# Changing a nanobody against a thioredoxin family protein

The target is a thioredoxin family protein from Bacteroidota.

Target sequence: MVSAKKVIAVRGMTYTEYRQVLDELFAHHKTTGDNHSEAMLHYTKMNIARMRRLDKTIKMLPETEEAIKAVDRPLRWITLTEGWCGDAAQIIPILEKMAALNPEISHELILRDEHPDIMDQFLTNGARAIPLTIILDAETDQVLGHWGPRPAVAQHLVMAAKAEASAATVAEDRKAIMDVAKFEAQKWYTKDKGRAVQEEFVAVLQAALTHKVSY

Starting nanobody, numbered sequentially along its chain: QVQLVESGGGLVQAGDSLTLSCAASGRTSSLFSMGWFRQHPGKEREFVASIYSFGSTTYYADSVKGRFTISRDDVKNMVYLQMNSLKPEDTAVYYCAARDYPGDPYDPSSYDYWGQGTQVTVSS

A model of the two together, with the target as the first chain:
Amino acid sequence: MVSAKKVIAVRGMTYTEYRQVLDELFAHHKTTGDNHSEAMLHYTKMNIARMRRLDKTIKMLPETEEAIKAVDRPLRWITLTEGWCGDAAQIIPILEKMAALNPEISHELILRDEHPDIMDQFLTNGARAIPLTIILDAETDQVLGHWGPRPAVAQHLVMAAKAEASAATVAEDRKAIMDVAKFEAQKWYTKDKGRAVQEEFVAVLQAALTHKVSY
Amino acid sequence: QVQLVESGGGLVQAGDSLTLSCAASGRTSSLFSMGWFRQHPGKEREFVASIYSFGSTTYYADSVKGRFTISRDDVKNMVYLQMNSLKPEDTAVYYCAARDYPGDPYDPSSYDYWGQGTQVTVSS
């Protein structure tokens, strides 16, 4: 197999920097990206609260701790996000806590709308879906794998809603259908307590570390 | 410590454009944000623009929105202020400023490091 070397050399924010930037933007009636509408600010406010809660409450599964601590090479995880994205708010604090288990791993955040050249390399069914986490070799910046935008249960909820919305003829009905799915996904995240995020990301990480360029 | 050195000031006519540059040196990897302030004769320093150190999110004073653009070059540790459609009221000493910590991007007291300033004079 000929190596298709994708290299991502961008520098991102630490989680602390991302949270500080988002808090500061919101204090000045802004969010990330160019759209500062009341709807986007509302989502951003909810997401700040979600991330604050997760920072305090999320627990690592024993299997997660074992798998992450076993990583014996330097890795960079880069997550594409925006402050208004509800799935990102539920996922990022979990990934951050996972990365913090191993000093060989760094986790950085970049904004989707500032990096279309990176986002467009990792489309989901042709869409710029976030969050999206890229696993990189820290020494070469070579892409080893990626995961996102959502754990399977949440992704199914959203995809089922998109199918239903595509059959609706009125834009207001399509929006209502998607809004319900977003609320249901958020309820599911709270109920799941971060288990699916941890299990799925560990599986992707382990596959990325064992899947090498052909000899 | 961080040292900031401005350049690019000068005398121009109304309607002209000018680019200010700010070279940052020292422990620049710890910077949270960099920006520009200006001081009119006999007045306090006022905010012009700022940019976060790890993205392209920016703030602008209302008086310069649409005319000025702040940008940065991470490789060179440079921050730029592109000033278009200059007006006589833009005449001031322009200061580059940087801060290590979150705060209020509009407030000079949030900024830890300051350059010496560069004069911009816009004649009518």

All structures and binding outcomes here are computed predictions, not measurements.

## Design 1: Tyr52Phe

Binder Tyr52, in CDR2, lies against target Val21, Glu24 and Leu25 and hydrogen-bonds to Glu24. If Tyr52Phe is tested, it is predicted to come out far behind the starting sequence, which remains the baseline.

The variant has no reliable placement on the target. Only a hydroxyl is removed, which suggests that its bond to target Glu24 matters in this sequence.

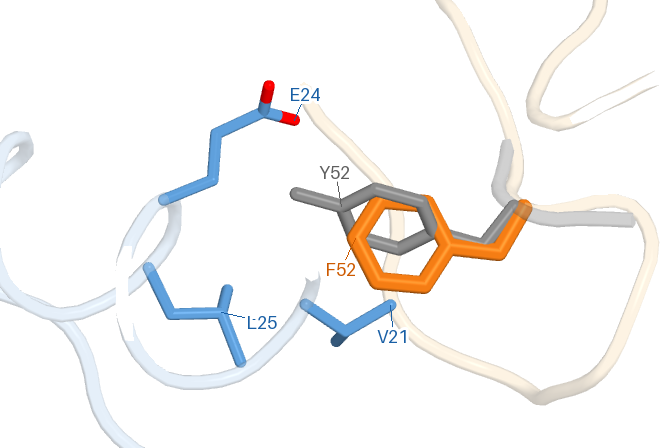
Tyr52Phe overlaid on the baseline pose, with the old side chain gray, the new one orange, and target Val21, Glu24 and Leu25 blue. In every panel, a dashed line is a polar contact in that particular model; the text counts only contacts that most of the models share.

## Design 2: Phe32Tyr and Pro105Lys

Binder Phe32, in CDR1, touches target Gln20 and Val21, while Pro105, in CDR3, meets target Glu24 and His28. Per the model, this pair probably lowers affinity sharply, and the baseline stays.

No dependable complex emerges. A hydroxyl beside valine or the loss of proline's rigid ring could be costly, but the effects cannot be separated.

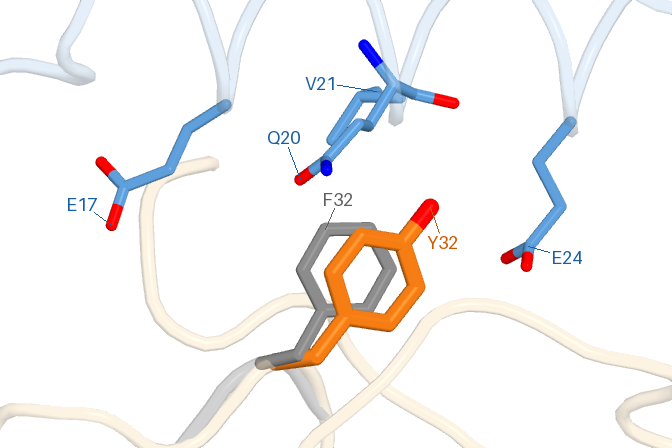
Phe32Tyr overlaid on the baseline pose, with target Glu17, Gln20, Val21 and Glu24.

## Design 3: Pro102Val and Asp104Ser

In CDR3, Pro102 rests on target Gln20, and Asp104 hydrogen-bonds to target His28. Swap in valine and serine, and the nanobody ends up a much weaker predicted binder. Neither is kept.

Its position becomes uncertain. The loop may loosen without proline, or serine may be too short to reach the histidine.

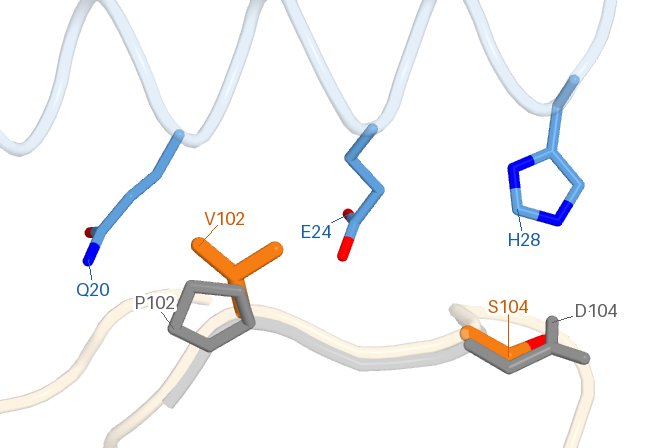
Pro102Val and Asp104Ser overlaid on the baseline pose, with target Gln20, Glu24 and His28.

## Design 4: Gly55Tyr

Gly55, in CDR2, only grazes target Glu114. Applied to the baseline, Gly55Tyr strongly disfavors predicted binding and is dropped.

The new contacts cannot be trusted. The large ring may simply need more room than this site offers.

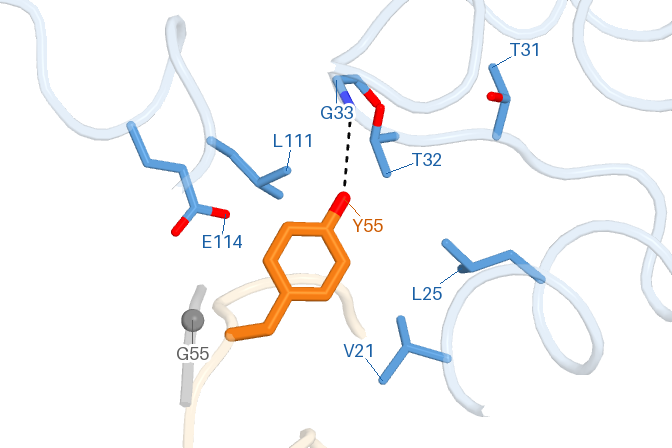
Gly55Tyr with target Val21, Leu25, Thr31, Thr32, Gly33, Leu111 and Glu114.

## Design 5: Ser56Asn

Ser56, in CDR2, makes backbone and side-chain hydrogen bonds with target Glu114. If Ser56Asn is tested, it is expected to come out ahead, so it joins the baseline.

Asn56 retains the backbone bond but not the side-chain one. These contacts do not explain the gain.

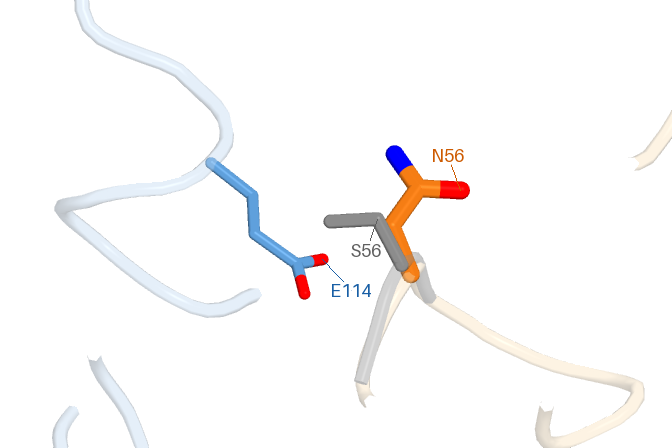
Ser56Asn with target Glu114.

## Design 6: Arg99Tyr and Gly103Asp

In CDR3, Arg99 forms a salt bridge with target Glu24, and Gly103 makes a backbone hydrogen bond to it. Per the model, these changes probably cut affinity greatly, so the baseline holds.

The binder finds no convincing pose. Removing a positive charge and adding a negative one beside a glutamate plausibly turns attraction into repulsion, though neither change is tested alone.

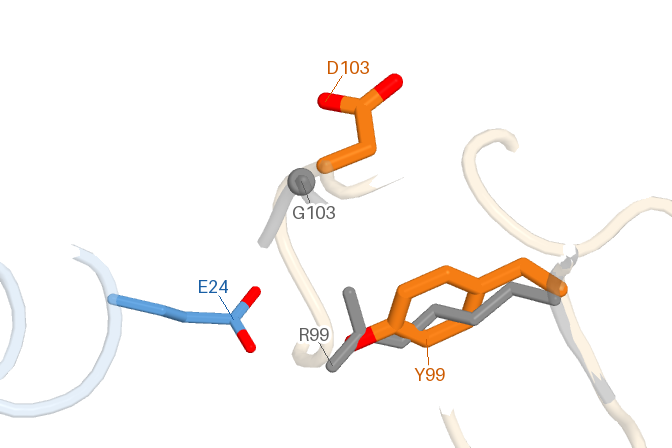
Arg99Tyr and Gly103Asp overlaid on the baseline pose, with target Glu24.

## Design 7: Phe32Leu

Binder Phe32 covers target Gln20 and Val21. Swap in leucine, and predicted binding ends up far weaker. Phenylalanine stays.

Leu32 reaches only target Val21, and other contacts shift. Binder Tyr52 loses target Val21 while binder Pro102 gains it, binder Phe54 trades target Glu17 for Leu111, and binder Thr57 trades target Leu25 for Lys30. The broad ring apparently helps seat the whole interface.

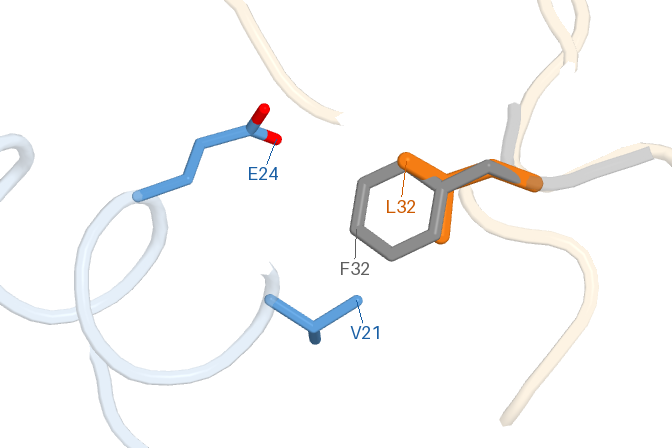
Phe32Leu, with the baseline binder overlaid on the new pose, beside target Val21 and Glu24.

## Design 8: Gly55Thr and Thr57Ile

In CDR2, Gly55 brushes target Glu114, while Thr57 touches target Leu25 and makes a backbone hydrogen bond to Glu114. Applied to the baseline, the pair favors predicted binding, and both changes are carried forward.

Thr55 now contacts target Met13 and Leu111. Ile57 lacks the backbone bond but spans target Leu25, Thr32 and Leu111. Compact, branched side chains seem to suit this largely nonpolar patch, although each one's share is unknown.

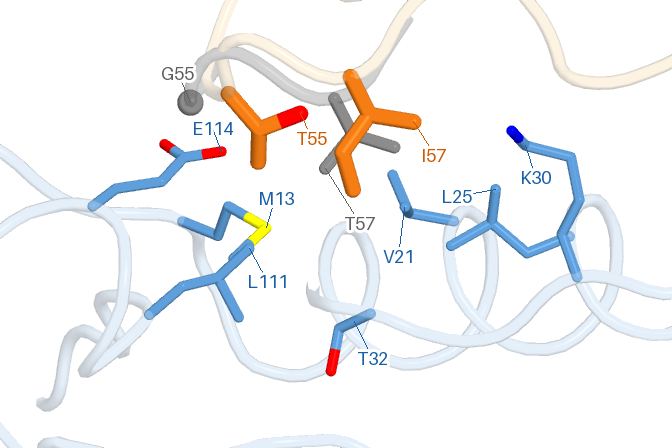
Gly55Thr and Thr57Ile with target Met13, Val21, Leu25, Lys30, Thr32, Leu111 and Glu114.

## Design 9: Tyr52Phe and Tyr101Lys

Binder Tyr52 still sits against target Val21, Glu24 and Leu25, hydrogen-bonded to Glu24. Tyr101, in CDR3, has no consistent target contact. Per the model, the pair probably boosts affinity, and it enters the baseline.

Phe52 preserves the packing, Lys101 makes no lasting contact, and binder Tyr59 gains a hydrogen bond to target Glu24. That bond may replace the one lost. The contrast with Design 1 could stem from Lys101 or the intervening CDR2 changes: a substitution's effect depends on the sequence around it.

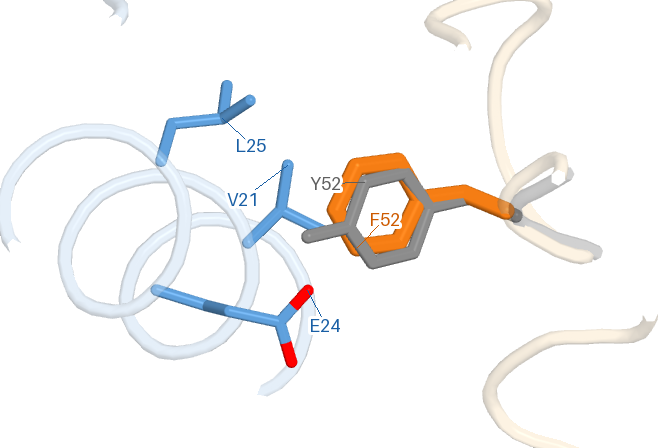
Tyr52Phe with target Val21, Glu24 and Leu25.

## Design 10: Gly103Thr and Tyr106Leu

In CDR3, Gly103 has a backbone hydrogen bond to target Glu24, and Tyr106 leans on target His28. Swap in threonine and leucine, and the nanobody ends up a weaker predicted binder. The baseline is unchanged.

Thr103 and Leu106 hardly reach those respective partners. Losing the backbone bond, the ring packing or both likely accounts for the decline.

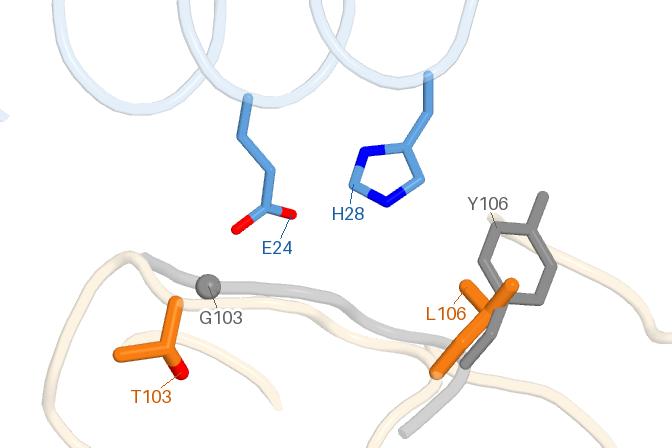
Gly103Thr and Tyr106Leu with target Glu24 and His28.

## Design 11: Tyr59Leu and Tyr106Phe

Tyr59, in CDR2, lies along target Glu24, Leu25, His28 and Lys30 and hydrogen-bonds to Glu24. Binder Tyr106 touches the same histidine. Applied to the baseline, these changes heavily disfavor predicted binding and are discarded.

Phe106 still meets target His28, but Leu59 keeps only His28 and Lys30. This points toward position 59 as the cause, without isolating it.

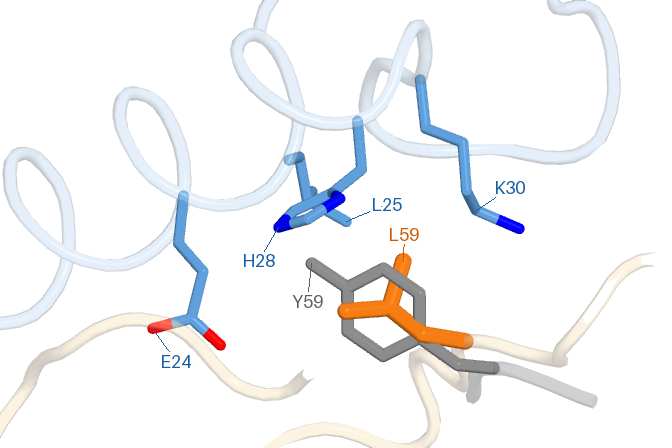
Tyr59Leu with target Glu24, Leu25, His28 and Lys30.

## Design 12: Phe32Ser and Thr58Glu

Binder Phe32 contacts target Gln20 and Val21, and Thr58, in CDR2, makes a backbone hydrogen bond to target Lys30. If this pair is tested, it is predicted to fall far behind the baseline, which stands.

No clear binding arrangement remains. Given Design 7, losing the ring may be enough, and the new glutamate's effect is unknown.

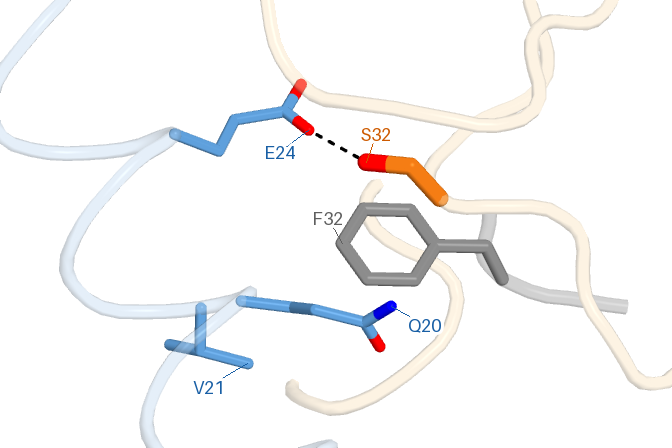
Phe32Ser with target Gln20, Val21 and Glu24.

## Design 13: Phe32Leu and Thr55Lys

Binder Phe32 rests on target Gln20 and Val21, and binder Thr55 on target Met13 and Leu111. Per the model, these changes probably reduce affinity severely. Neither is retained.

The pose is unreliable. Leucine has already fared poorly here alone, and a long, charged lysine may also fit the nonpolar patch badly.

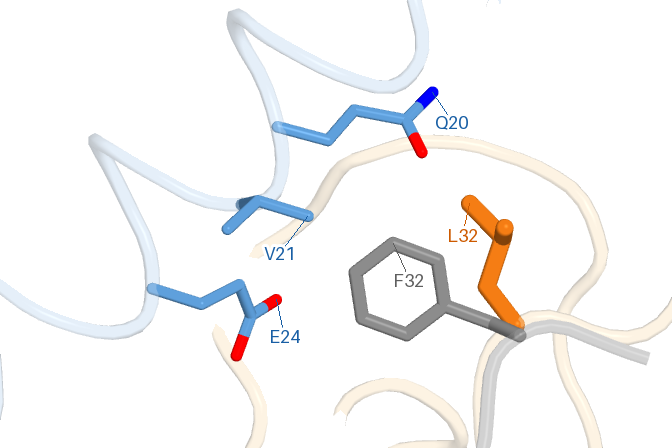
Phe32Leu with target Gln20, Val21 and Glu24.

## Design 14: Phe52Leu and Lys101Gly

Binder Phe52 spans target Val21, Glu24 and Leu25, while binder Lys101 has no regular target partner. Swap in leucine and glycine, and modelled binding ends up weaker, leaving the baseline in place.

Leu52 touches only target Val21, and binder Ile57 loses target Thr32. Reduced coverage is a likely cause, though glycine could also loosen CDR3.

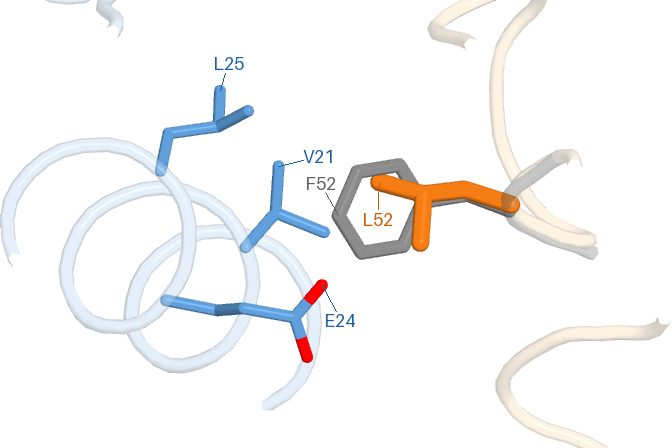
Phe52Leu with target Val21, Glu24 and Leu25.

## Design 15: Phe52Arg and Asn56Pro

Binder Phe52 covers target Val21, Glu24 and Leu25. Binder Asn56 touches target Glu114 and makes a backbone hydrogen bond to it. Applied to the baseline, the pair strongly disfavors computed binding and is dropped.

No trustworthy complex results. Arginine brings charge to partly nonpolar surface, and proline restricts the backbone and lacks an amide hydrogen, so either could be responsible.

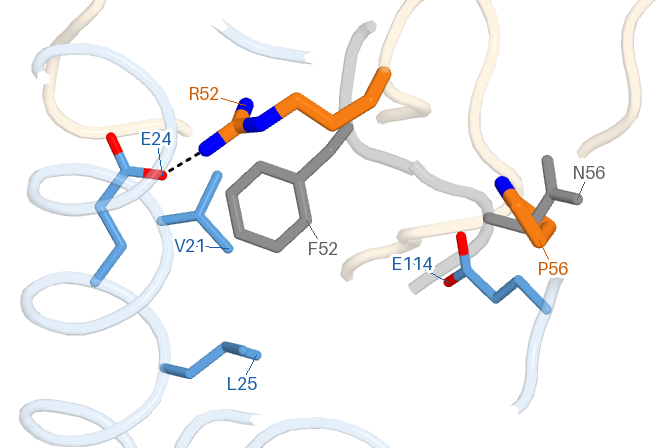
Phe52Arg and Asn56Pro with target Val21, Glu24, Leu25 and Glu114.

## The resulting nanobody

Design 9 is the overall best, carrying Tyr52Phe, Gly55Thr, Ser56Asn, Thr57Ile and Tyr101Lys. It is predicted to bind far better than the start, with a confidently modelled interface.

Final sequence: QVQLVESGGGLVQAGDSLTLSCAASGRTSSLFSMGWFRQHPGKEREFVASIFSFTNITYYADSVKGRFTISRDDVKNMVYLQMNSLKPEDTAVYYCAARDKPGDPYDPSSYDYWGQGTQVTVSS

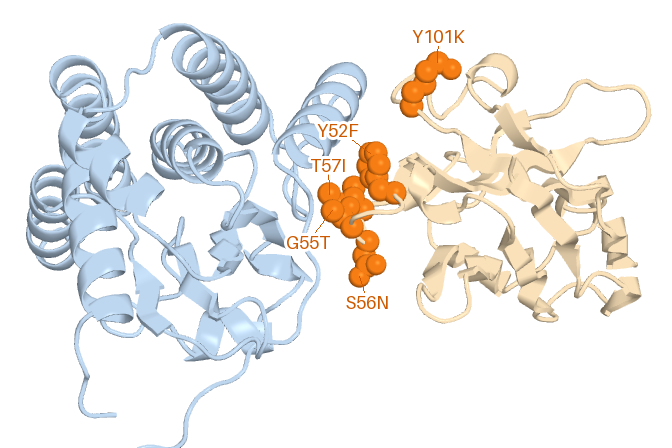
The final complex, with the target pale blue, the binder pale orange and side chains that differ from the start as orange spheres.

## What this target wants from a binder

The predictions favor aromatic rings against the target's helical surface from Gln20 to His28: phenylalanine at binder position 32, tyrosine at 59, and a ring at 52, where phenylalanine works in the final sequence context. Binder Phe54, never varied, extends the packing to target Met13 and Glu17. Nearby, the predictions favor binder Thr55 and Ile57 together around target Leu111, and binder Asn56 beside target Glu114.

Target Glu24 appears to want polar partners, supplied by binder Arg99, Tyr59 and the Gly103 backbone. The binder's Pro102, Asp104, Pro105 and Tyr106 complete the fit at target Gln20 and His28.

The predictions argue against replacing the interface rings with leucine or putting a bulky ring at binder position 55. More tentatively, since the evidence comes from paired changes, they disfavor charge on the nonpolar patches, negative charge near target Glu24, and replacing the contacting glycine and prolines of CDR3.